# Mutating an antibody Fv against Flammeovirga 8-oxo-dGTP diphosphatase

The target was 8-oxo-dGTP diphosphatase from Flammeovirga. All structures and binding outcomes here were computed, with no affinity measurements behind them.

Target sequence: MTTKQLLQVATAVIINPDSPEEFLLAKRPLDRHLGGQWEFAGGKIEEGEDPEHAIVRELKEEFDIEVEVINKVCQHVYHYPEVSLDLHTFRVKIVSGDIKLLEHDAAVWVSKNEVETYLLASSNHEILQHI

Starting design: VH: EVQLQQSGTVLARPGASVKMSCEASGYTSTLRGLHWLKKRPGQGLEWIGTIYLYDGRTSYNQRFKGKAKLTAVTSTSTAYMELSSLTNEDSAVYYCTRYSWGYNDPGLTAYWGQGTTLTVSS VL: DIQMTQTTSSLSASLGDRVTISCRASQDIKNYLTWYQQKPDGTVKLLIYYASSLGSGVPSRFSGSGSGTDYSLTISNLEQEDVANYFCQQSYKSPKTFGGGTKLEIK

Predicted starting complex, target first:
Amino acid sequence: MTTKQLLQVATAVIINPDSPEEFLLAKRPLDRHLGGQWEFAGGKIEEGEDPEHAIVRELKEEFDIEVEVINKVCQHVYHYPEVSLDLHTFRVKIVSGDIKLLEHDAAVWVSKNEVETYLLASSNHEILQHI
Amino acid sequence: EVQLQQSGTVLARPGASVKMSCEASGYTSTLRGLHWLKKRPGQGLEWIGTIYLYDGRTSYNQRFKGKAKLTAVTSTSTAYMELSSLTNEDSAVYYCTRYSWGYNDPGLTAYWGQGTTLTVSS
Amino acid sequence: DIQMTQTTSSLSASLGDRVTISCRASQDIKNYLTWYQQKPDGTVKLLIYYASSLGSGVPSRFSGSGSGTDYSLTISNLEQEDVANYFCQQSYKSPKTFGGGTKLEIK
């Protein structure tokens, strides 16, 4: 019998600097867990790390951008068969740098209404209720 | 340095269509938009729309849907705007613009093309 | 559409003065407000973005302030090179809209 771990994750609603009604979706690499799905970008919160610090660090690693957190959007738990996630979601703005795809296969700017045309990661659907 | 070079002055008759260009040189991020603006004498600037080079995605001011069509050729970093069914109201200077982060100094900067003058006369 | 109003269309001031140019939005624009300088030769420079952030390479004698619907551009220690048209823009909601501009002249 395997007990699922609850992983602490930070995710970002990255505001389009050219149009703040839009935000970034990024496509997971095909060779990763849930590959080929689109997501609000983010990553694991490290032991003892503040969630806001985690999202700033993750976006630097994934896109080579500097961001500021505008506000917390939501926090929710999602249960996959293999793992459970506690997602801390922040709205952020880019304060320097142009997005580089260091870890994702693709990225697009979307409005909330456009999201339904993308295969969004199941854990990310709750975020749509709060943006 | 980013430079935006626009095509030259256009004279047109009512009912015609015209196509103008904006060529970007220097460093260009395809995830930043290229914006088109209209300036008529005695009036403020109007935003027409934005095009992104990474996929040709466009966003339009509703007032210009059907009037303006934005396209781009990514390999030449050139954006185009076609204006159709021209009237005297379309006589204006048209600018293309985009933003960039500064390399030497922190903060945002903006680049503006020199403008394309369109005159529609009967 | 969000209307952007600059009620002062022209302004005269002396070298060394401190001047303030106002811009009002018809609704809250959440600090998505940009100030531009257009010099007489037609060149346009971004001065301030996000209401108060200084543009790249812009002298610190330029500053932006305000929130909600009311925004201001302040030019301290006015110099001859500051002769220009100053206009604001909101980018909070589509369509992006502009103020009518304020022309600054030196006496």

Binder residues are marked HC (heavy chain) or LC (light chain), and unmarked residues belong to the target. Numbering is sequential along each chain.

At the start, HC R32 formed a salt bridge with D18, which HC G33, HC H35 and LC K96 also contacted. HC L31, HC Y52 and HC Y54 gathered around W109, and HC R57 paired with E22 and E114. HC W101 lay along I94 through G97, while LC Y32 rested on P20 and LC Y50 on K93.

## 1. HC Y54F

Carrying HC Y54F, the binder was predicted to bind worse than the starting baseline. The CDR-H2 tyrosine had packed against V108 and hydrogen-bonded to the W109 backbone, whereas phenylalanine only grazed A107. The hydroxyl probably anchored the ring, and tyrosine was kept.

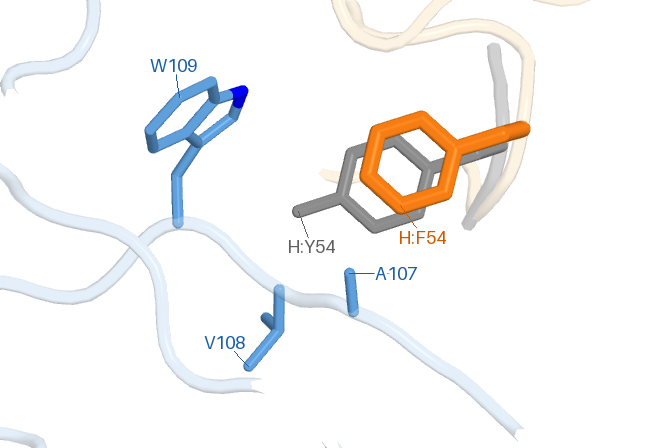
HC Y54F near A107, V108 and W109, with the old side chain gray, the new one orange and target residues blue. Throughout, dashed lines are the polar contacts of just the one model drawn; the text goes by what most predictions agree on, which may be fewer bonds.

## 2. HC G33H

HC G33H greatly weakened predicted binding and was dropped. The CDR-H1 glycine had hydrogen-bonded to D18 through its backbone, and the mutant could not be placed reliably. There may have been no room for a ring so close to the target loop.

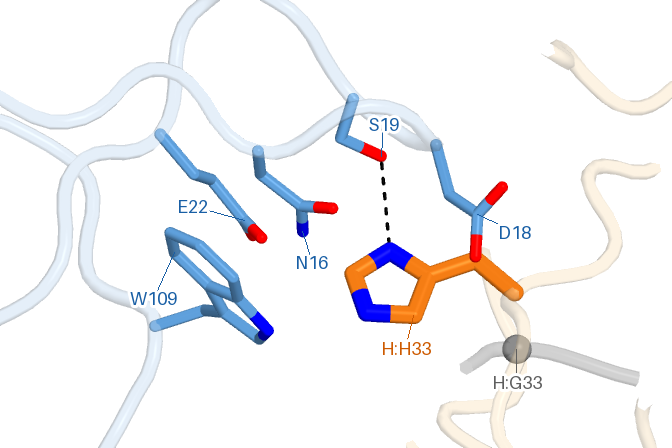
HC G33H with target N16, D18, S19, E22 and W109.

## 3. HC W101Y/T109Q and LC K96R

According to the structural model, HC W101Y/T109Q with LC K96R left binding essentially unaffected. HC Y101 covered the same stretch as tryptophan, hydrogen-bonding to the backbone of I94 instead of G97. LC R96 preserved the bond to the D18 backbone, and HC position 109 made no lasting contact either way. HC R32 and HC S100 picked up D98, but the baseline stood.

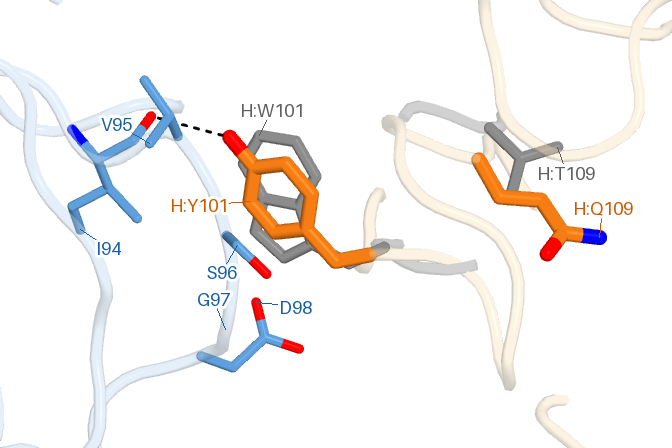
HC W101Y/T109Q with target I94 through D98.

## 4. HC W101Y and LC S94R

With HC W101Y and LC S94R, computed binding came out far weaker than the baseline, and the pair was discarded. No dependable pose emerged. LC S94 in CDR-L3 had only brushed E21. Since design 3 tolerated HC Y101, arginine was the likelier cause, though it was not tested alone.

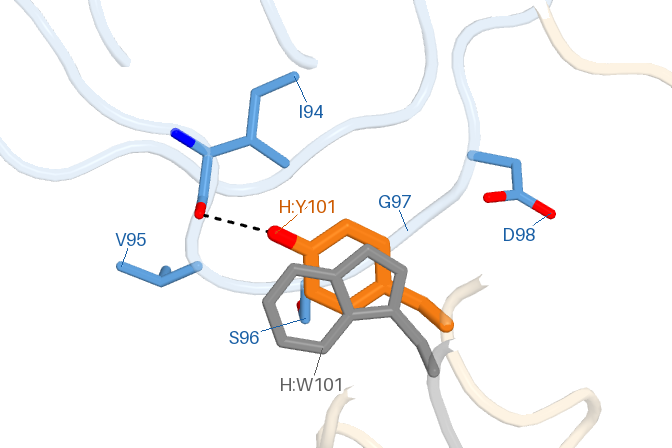
HC W101Y with target I94 through D98.

## 5. LC Y32W

Carrying LC Y32W, the binder was predicted to bind better and became the baseline. The CDR-L1 tyrosine had packed only against P20, while tryptophan also reached I15 and P17. The larger ring plausibly covered more of this nonpolar patch.

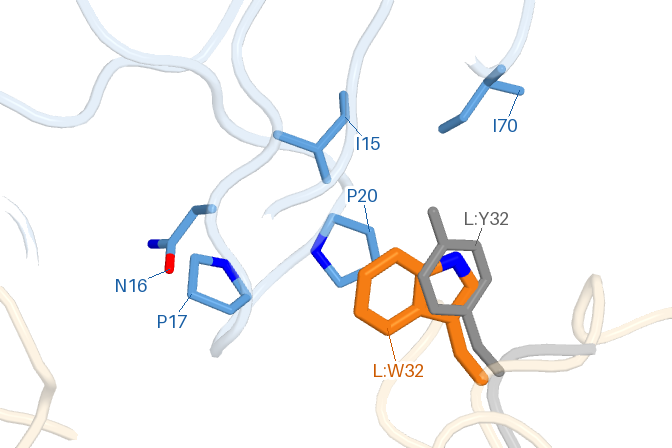
LC Y32W with target I15, N16, P17, P20 and I70.

## 6. LC S94H

LC S94H weakened modelled binding, so serine stayed. In the current baseline its backbone hydrogen-bonded to E21, whereas histidine bonded to S19. Together with design 4, this suggested that a small residue fitted best beside this loop.

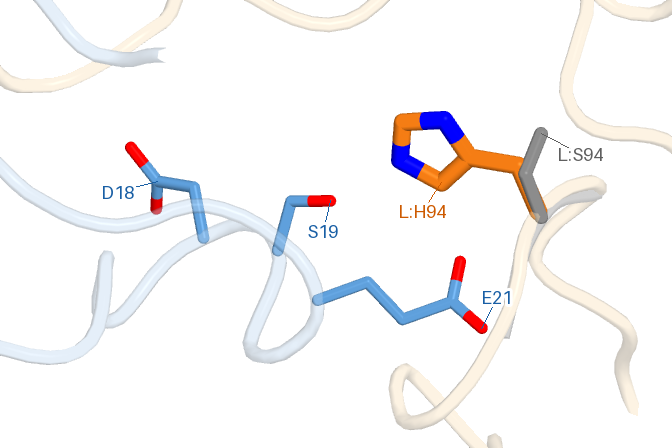
LC S94H with target D18, S19 and E21.

## 7. HC W101F/Y103T

According to the structural model, HC W101F/Y103T increased binding, and both CDR-H3 mutations were carried forward. Phenylalanine still lay along I94 through G97, and its backbone bonded to D98 in place of tryptophan's bond to G97. HC position 103 remained without stable contact.

HC S100 gained a hydrogen bond to D98, as did LC Y50 to the I94 backbone, while LC contacts with E21 and the HC R57 bond to W109 lapsed. The smaller ring may have let its neighbours settle, but neither mutation was isolated.

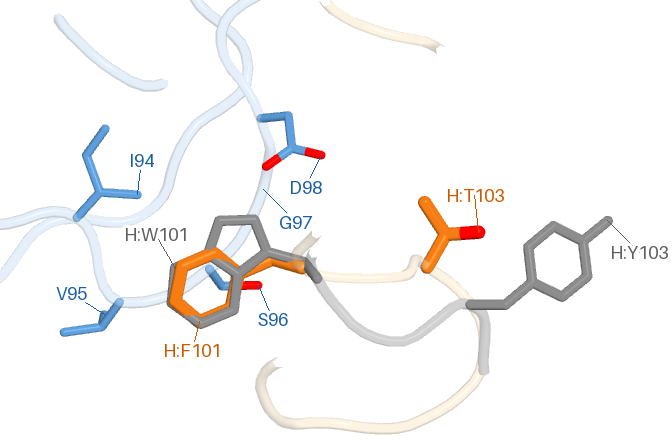
HC W101F/Y103T with target I94 through D98.

## 8. HC F101L

With HC F101L, predicted binding came out weaker than the baseline. Leucine touched the same residues, although LC Y50 lost its bond to I94. A flat aromatic face perhaps fitted this stretch better than a branched chain, and phenylalanine was retained.

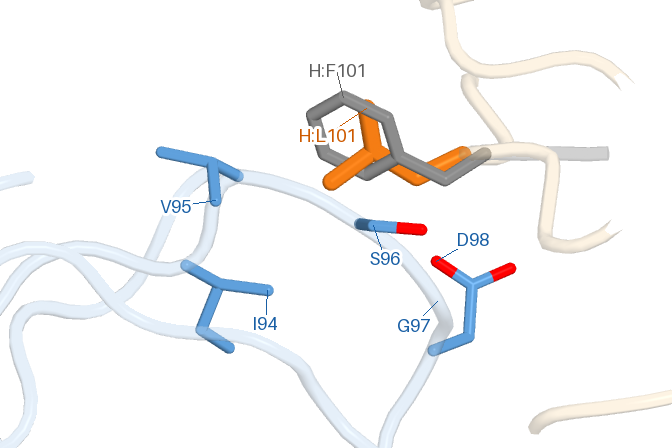
HC F101L with target I94 through D98.

## 9. LC Y50I

Carrying LC Y50I, the binder was expected to bind worse and was set aside. The CDR-L2 tyrosine had lain against K93 and bonded to the I94 backbone. Isoleucine, shorter and without a hydroxyl, scarcely reached K93. The HC H35 hydrogen bond to D18 also disappeared.

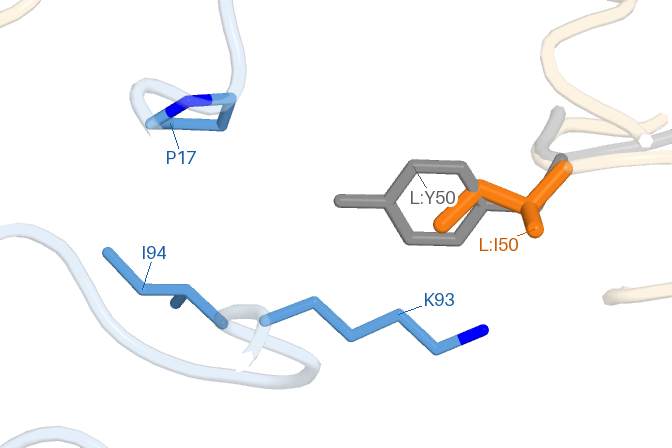
LC Y50I with target P17, K93 and I94.

## 10. HC S100K

HC S100K left predicted binding about unchanged and was not adopted. Lysine replaced serine's hydrogen bond to D98 with a salt bridge, and HC G102 gained bonds to S96 and G97. However, D98 lost its packing with HC R32 and its bond to HC F101, so gains and losses apparently cancelled.

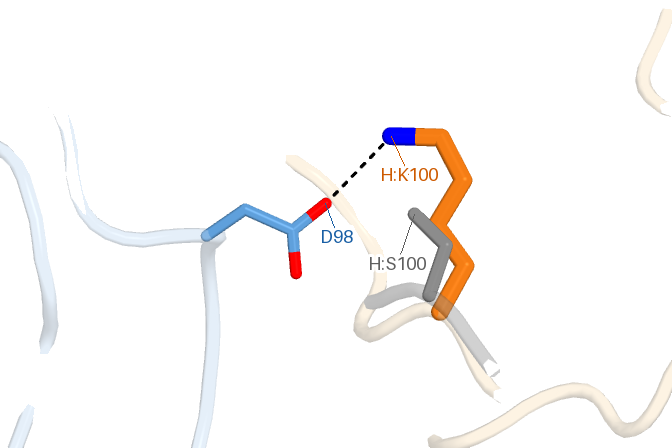
HC S100K with target D98.

## 11. HC Y52I

According to the structural model, HC Y52I decreased binding. The CDR-H2 tyrosine had hydrogen-bonded to N16 and packed against W109, which isoleucine merely skimmed. HC Y54 also lost its V108 packing and W109 bond, suggesting that HC Y52 supported its neighbour. Tyrosine stayed.

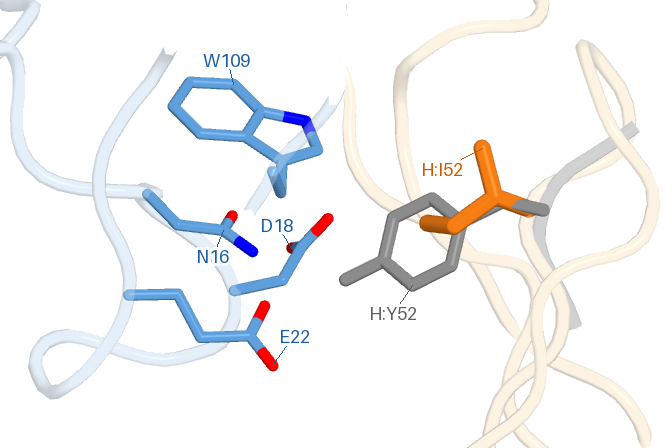
HC Y52I with target N16, D18, E22 and W109.

## 12. HC R32L/R57I/S100R

With HC R32L/R57I/S100R, computed binding came out far weaker, and the baseline held. The complex could not be modelled with confidence. Removing the salt bridges from HC R32 to D18 and D98 and from HC R57 to E22 was a plausible cause, but could not be separated from replacing HC S100, another D98 partner.

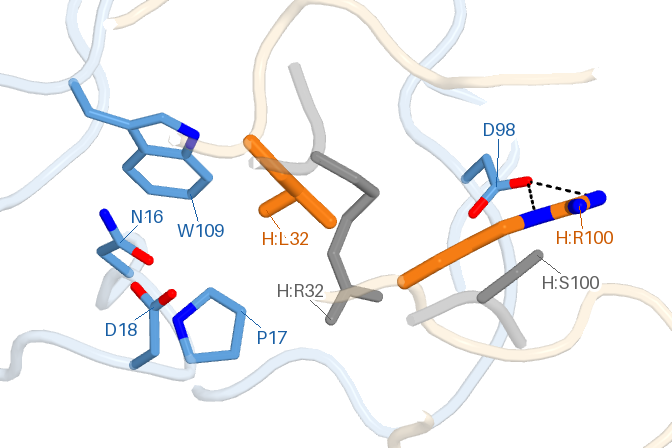
HC R32L/S100R with target N16, P17, D18, D98 and W109.

## 13. HC L31Y

Carrying HC L31Y, the binder was predicted to bind better and became the baseline. In CDR-H1, tyrosine kept leucine's contacts with I99, A107 and W109, extended to L101 and hydrogen-bonded to the A107 backbone. Its reach and polar tip seemed to outweigh the loss of the LC Y50 bond to I94.

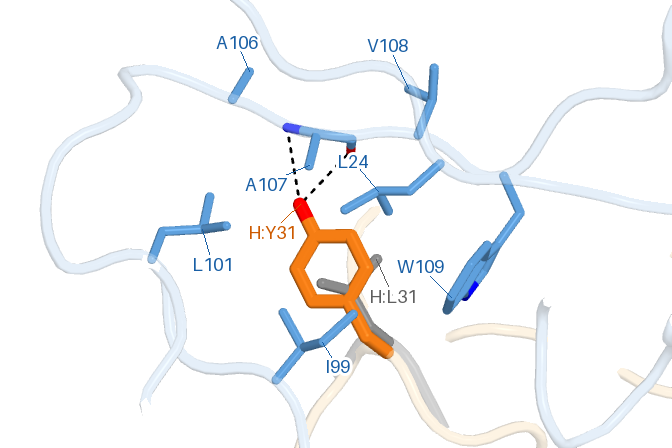
HC L31Y with target I99, L101, A107 and W109.

## 14. HC R32V

HC R32V sharply weakened modelled binding and was rejected. Arginine had packed against P17 and D98 and formed salt bridges with D18 and D98. Valine hardly touched either aspartate, and HC S100 and HC F101 lost their D98 bonds too. The long, positive side chain appeared to organize contacts across both acidic loops.

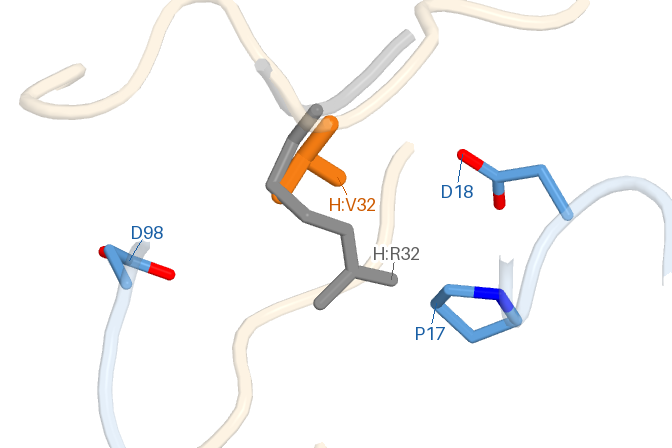
HC R32V with target P17, D18 and D98.

## 15. HC Y99F and LC W32R/Y50F

According to the structural model, HC Y99F with LC W32R/Y50F greatly decreased binding, so none was kept. The pose shifted, LC R32 held P20 but not I15 or P17, and LC F50 left K93. HC position 99 grazed D18 as before. Lost LC packing probably mattered, though the individual effects were unresolved.

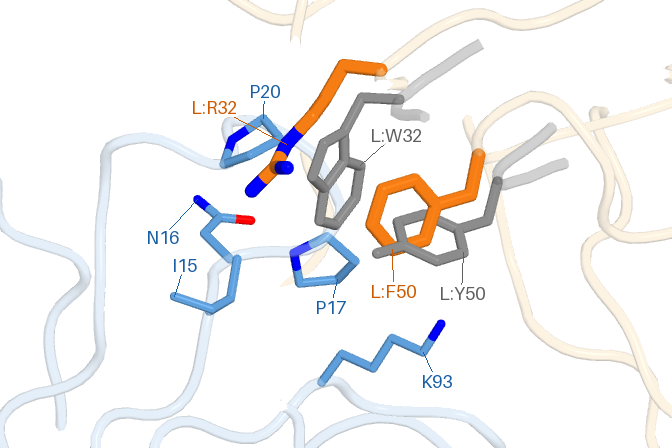
LC W32R/Y50F with target I15, P17, P20 and K93.

## 16. HC D55N and LC N31D/S91I

With HC D55N and LC N31D/S91I, predicted binding came out stronger than the baseline, and all were kept. In CDR-L3, LC I91 packed against D18 and P20, where serine had only brushed P20. HC N55 came into faint contact with V108, and LC position 31 still had no steady partner. Hydrogen bonds from LC Y50 to I94 and LC S94 to E21 returned. Added packing may have helped, but no single mutation could be credited.

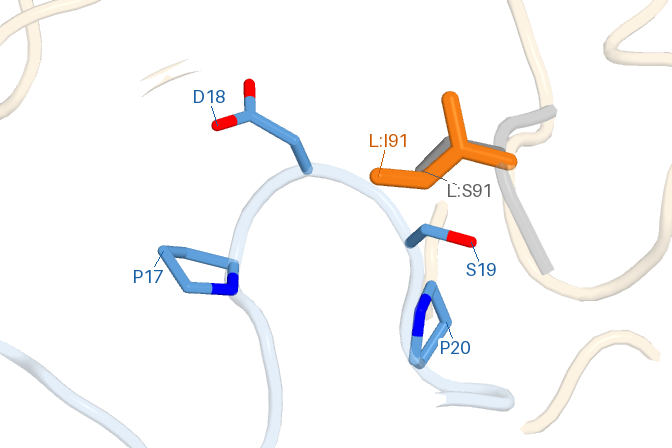
LC S91I with target P17 through P20.

## What the predictions favored

Design 16 was the best overall, with a confidently modelled interface and far better predicted binding than the start. It carried HC L31Y/D55N/W101F/Y103T and LC N31D/Y32W/S91I.

Final design: VH: EVQLQQSGTVLARPGASVKMSCEASGYTSTYRGLHWLKKRPGQGLEWIGTIYLYNGRTSYNQRFKGKAKLTAVTSTSTAYMELSSLTNEDSAVYYCTRYSFGTNDPGLTAYWGQGTTLTVSS VL: DIQMTQTTSSLSASLGDRVTISCRASQDIKDWLTWYQQKPDGTVKLLIYYASSLGSGVPSRFSGSGSGTDYSLTISNLEQEDVANYFCQQIYKSPKTFGGGTKLEIK

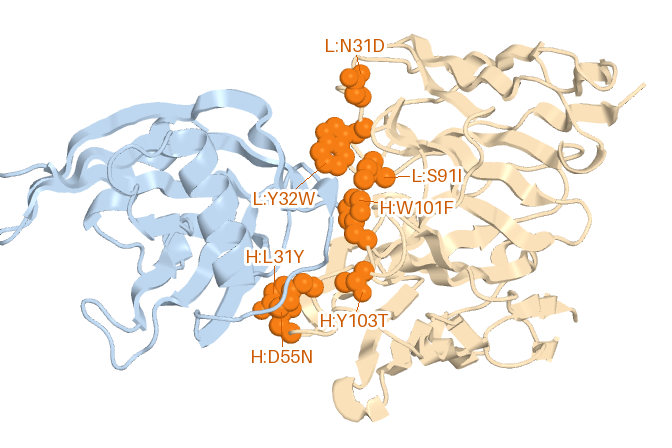
The final complex, with the target pale blue, the binder pale orange and side chains changed from the start as orange spheres.

The predictions favored a charged centre flanked by aromatic rings. HC R32 bridged D18 and D98, with glycine beside it at HC 33, while HC R57 paired with E22 and E114. Around W109, tyrosines at HC 31, 52 and 54 combined packing with hydrogen bonds. Tryptophan at LC 32 suited the patch of I15, P17 and P20, possibly helped by isoleucine at LC 91. The stretch from K93 to G97 preferred tyrosine at LC 50 and an aromatic ring at HC 101.

The models argued against removing the HC 32 arginine or the HC 54 hydroxyl, adding bulk at HC 33 or LC 94, and replacing the rings at HC 52, HC 101 or LC 50 with aliphatic side chains.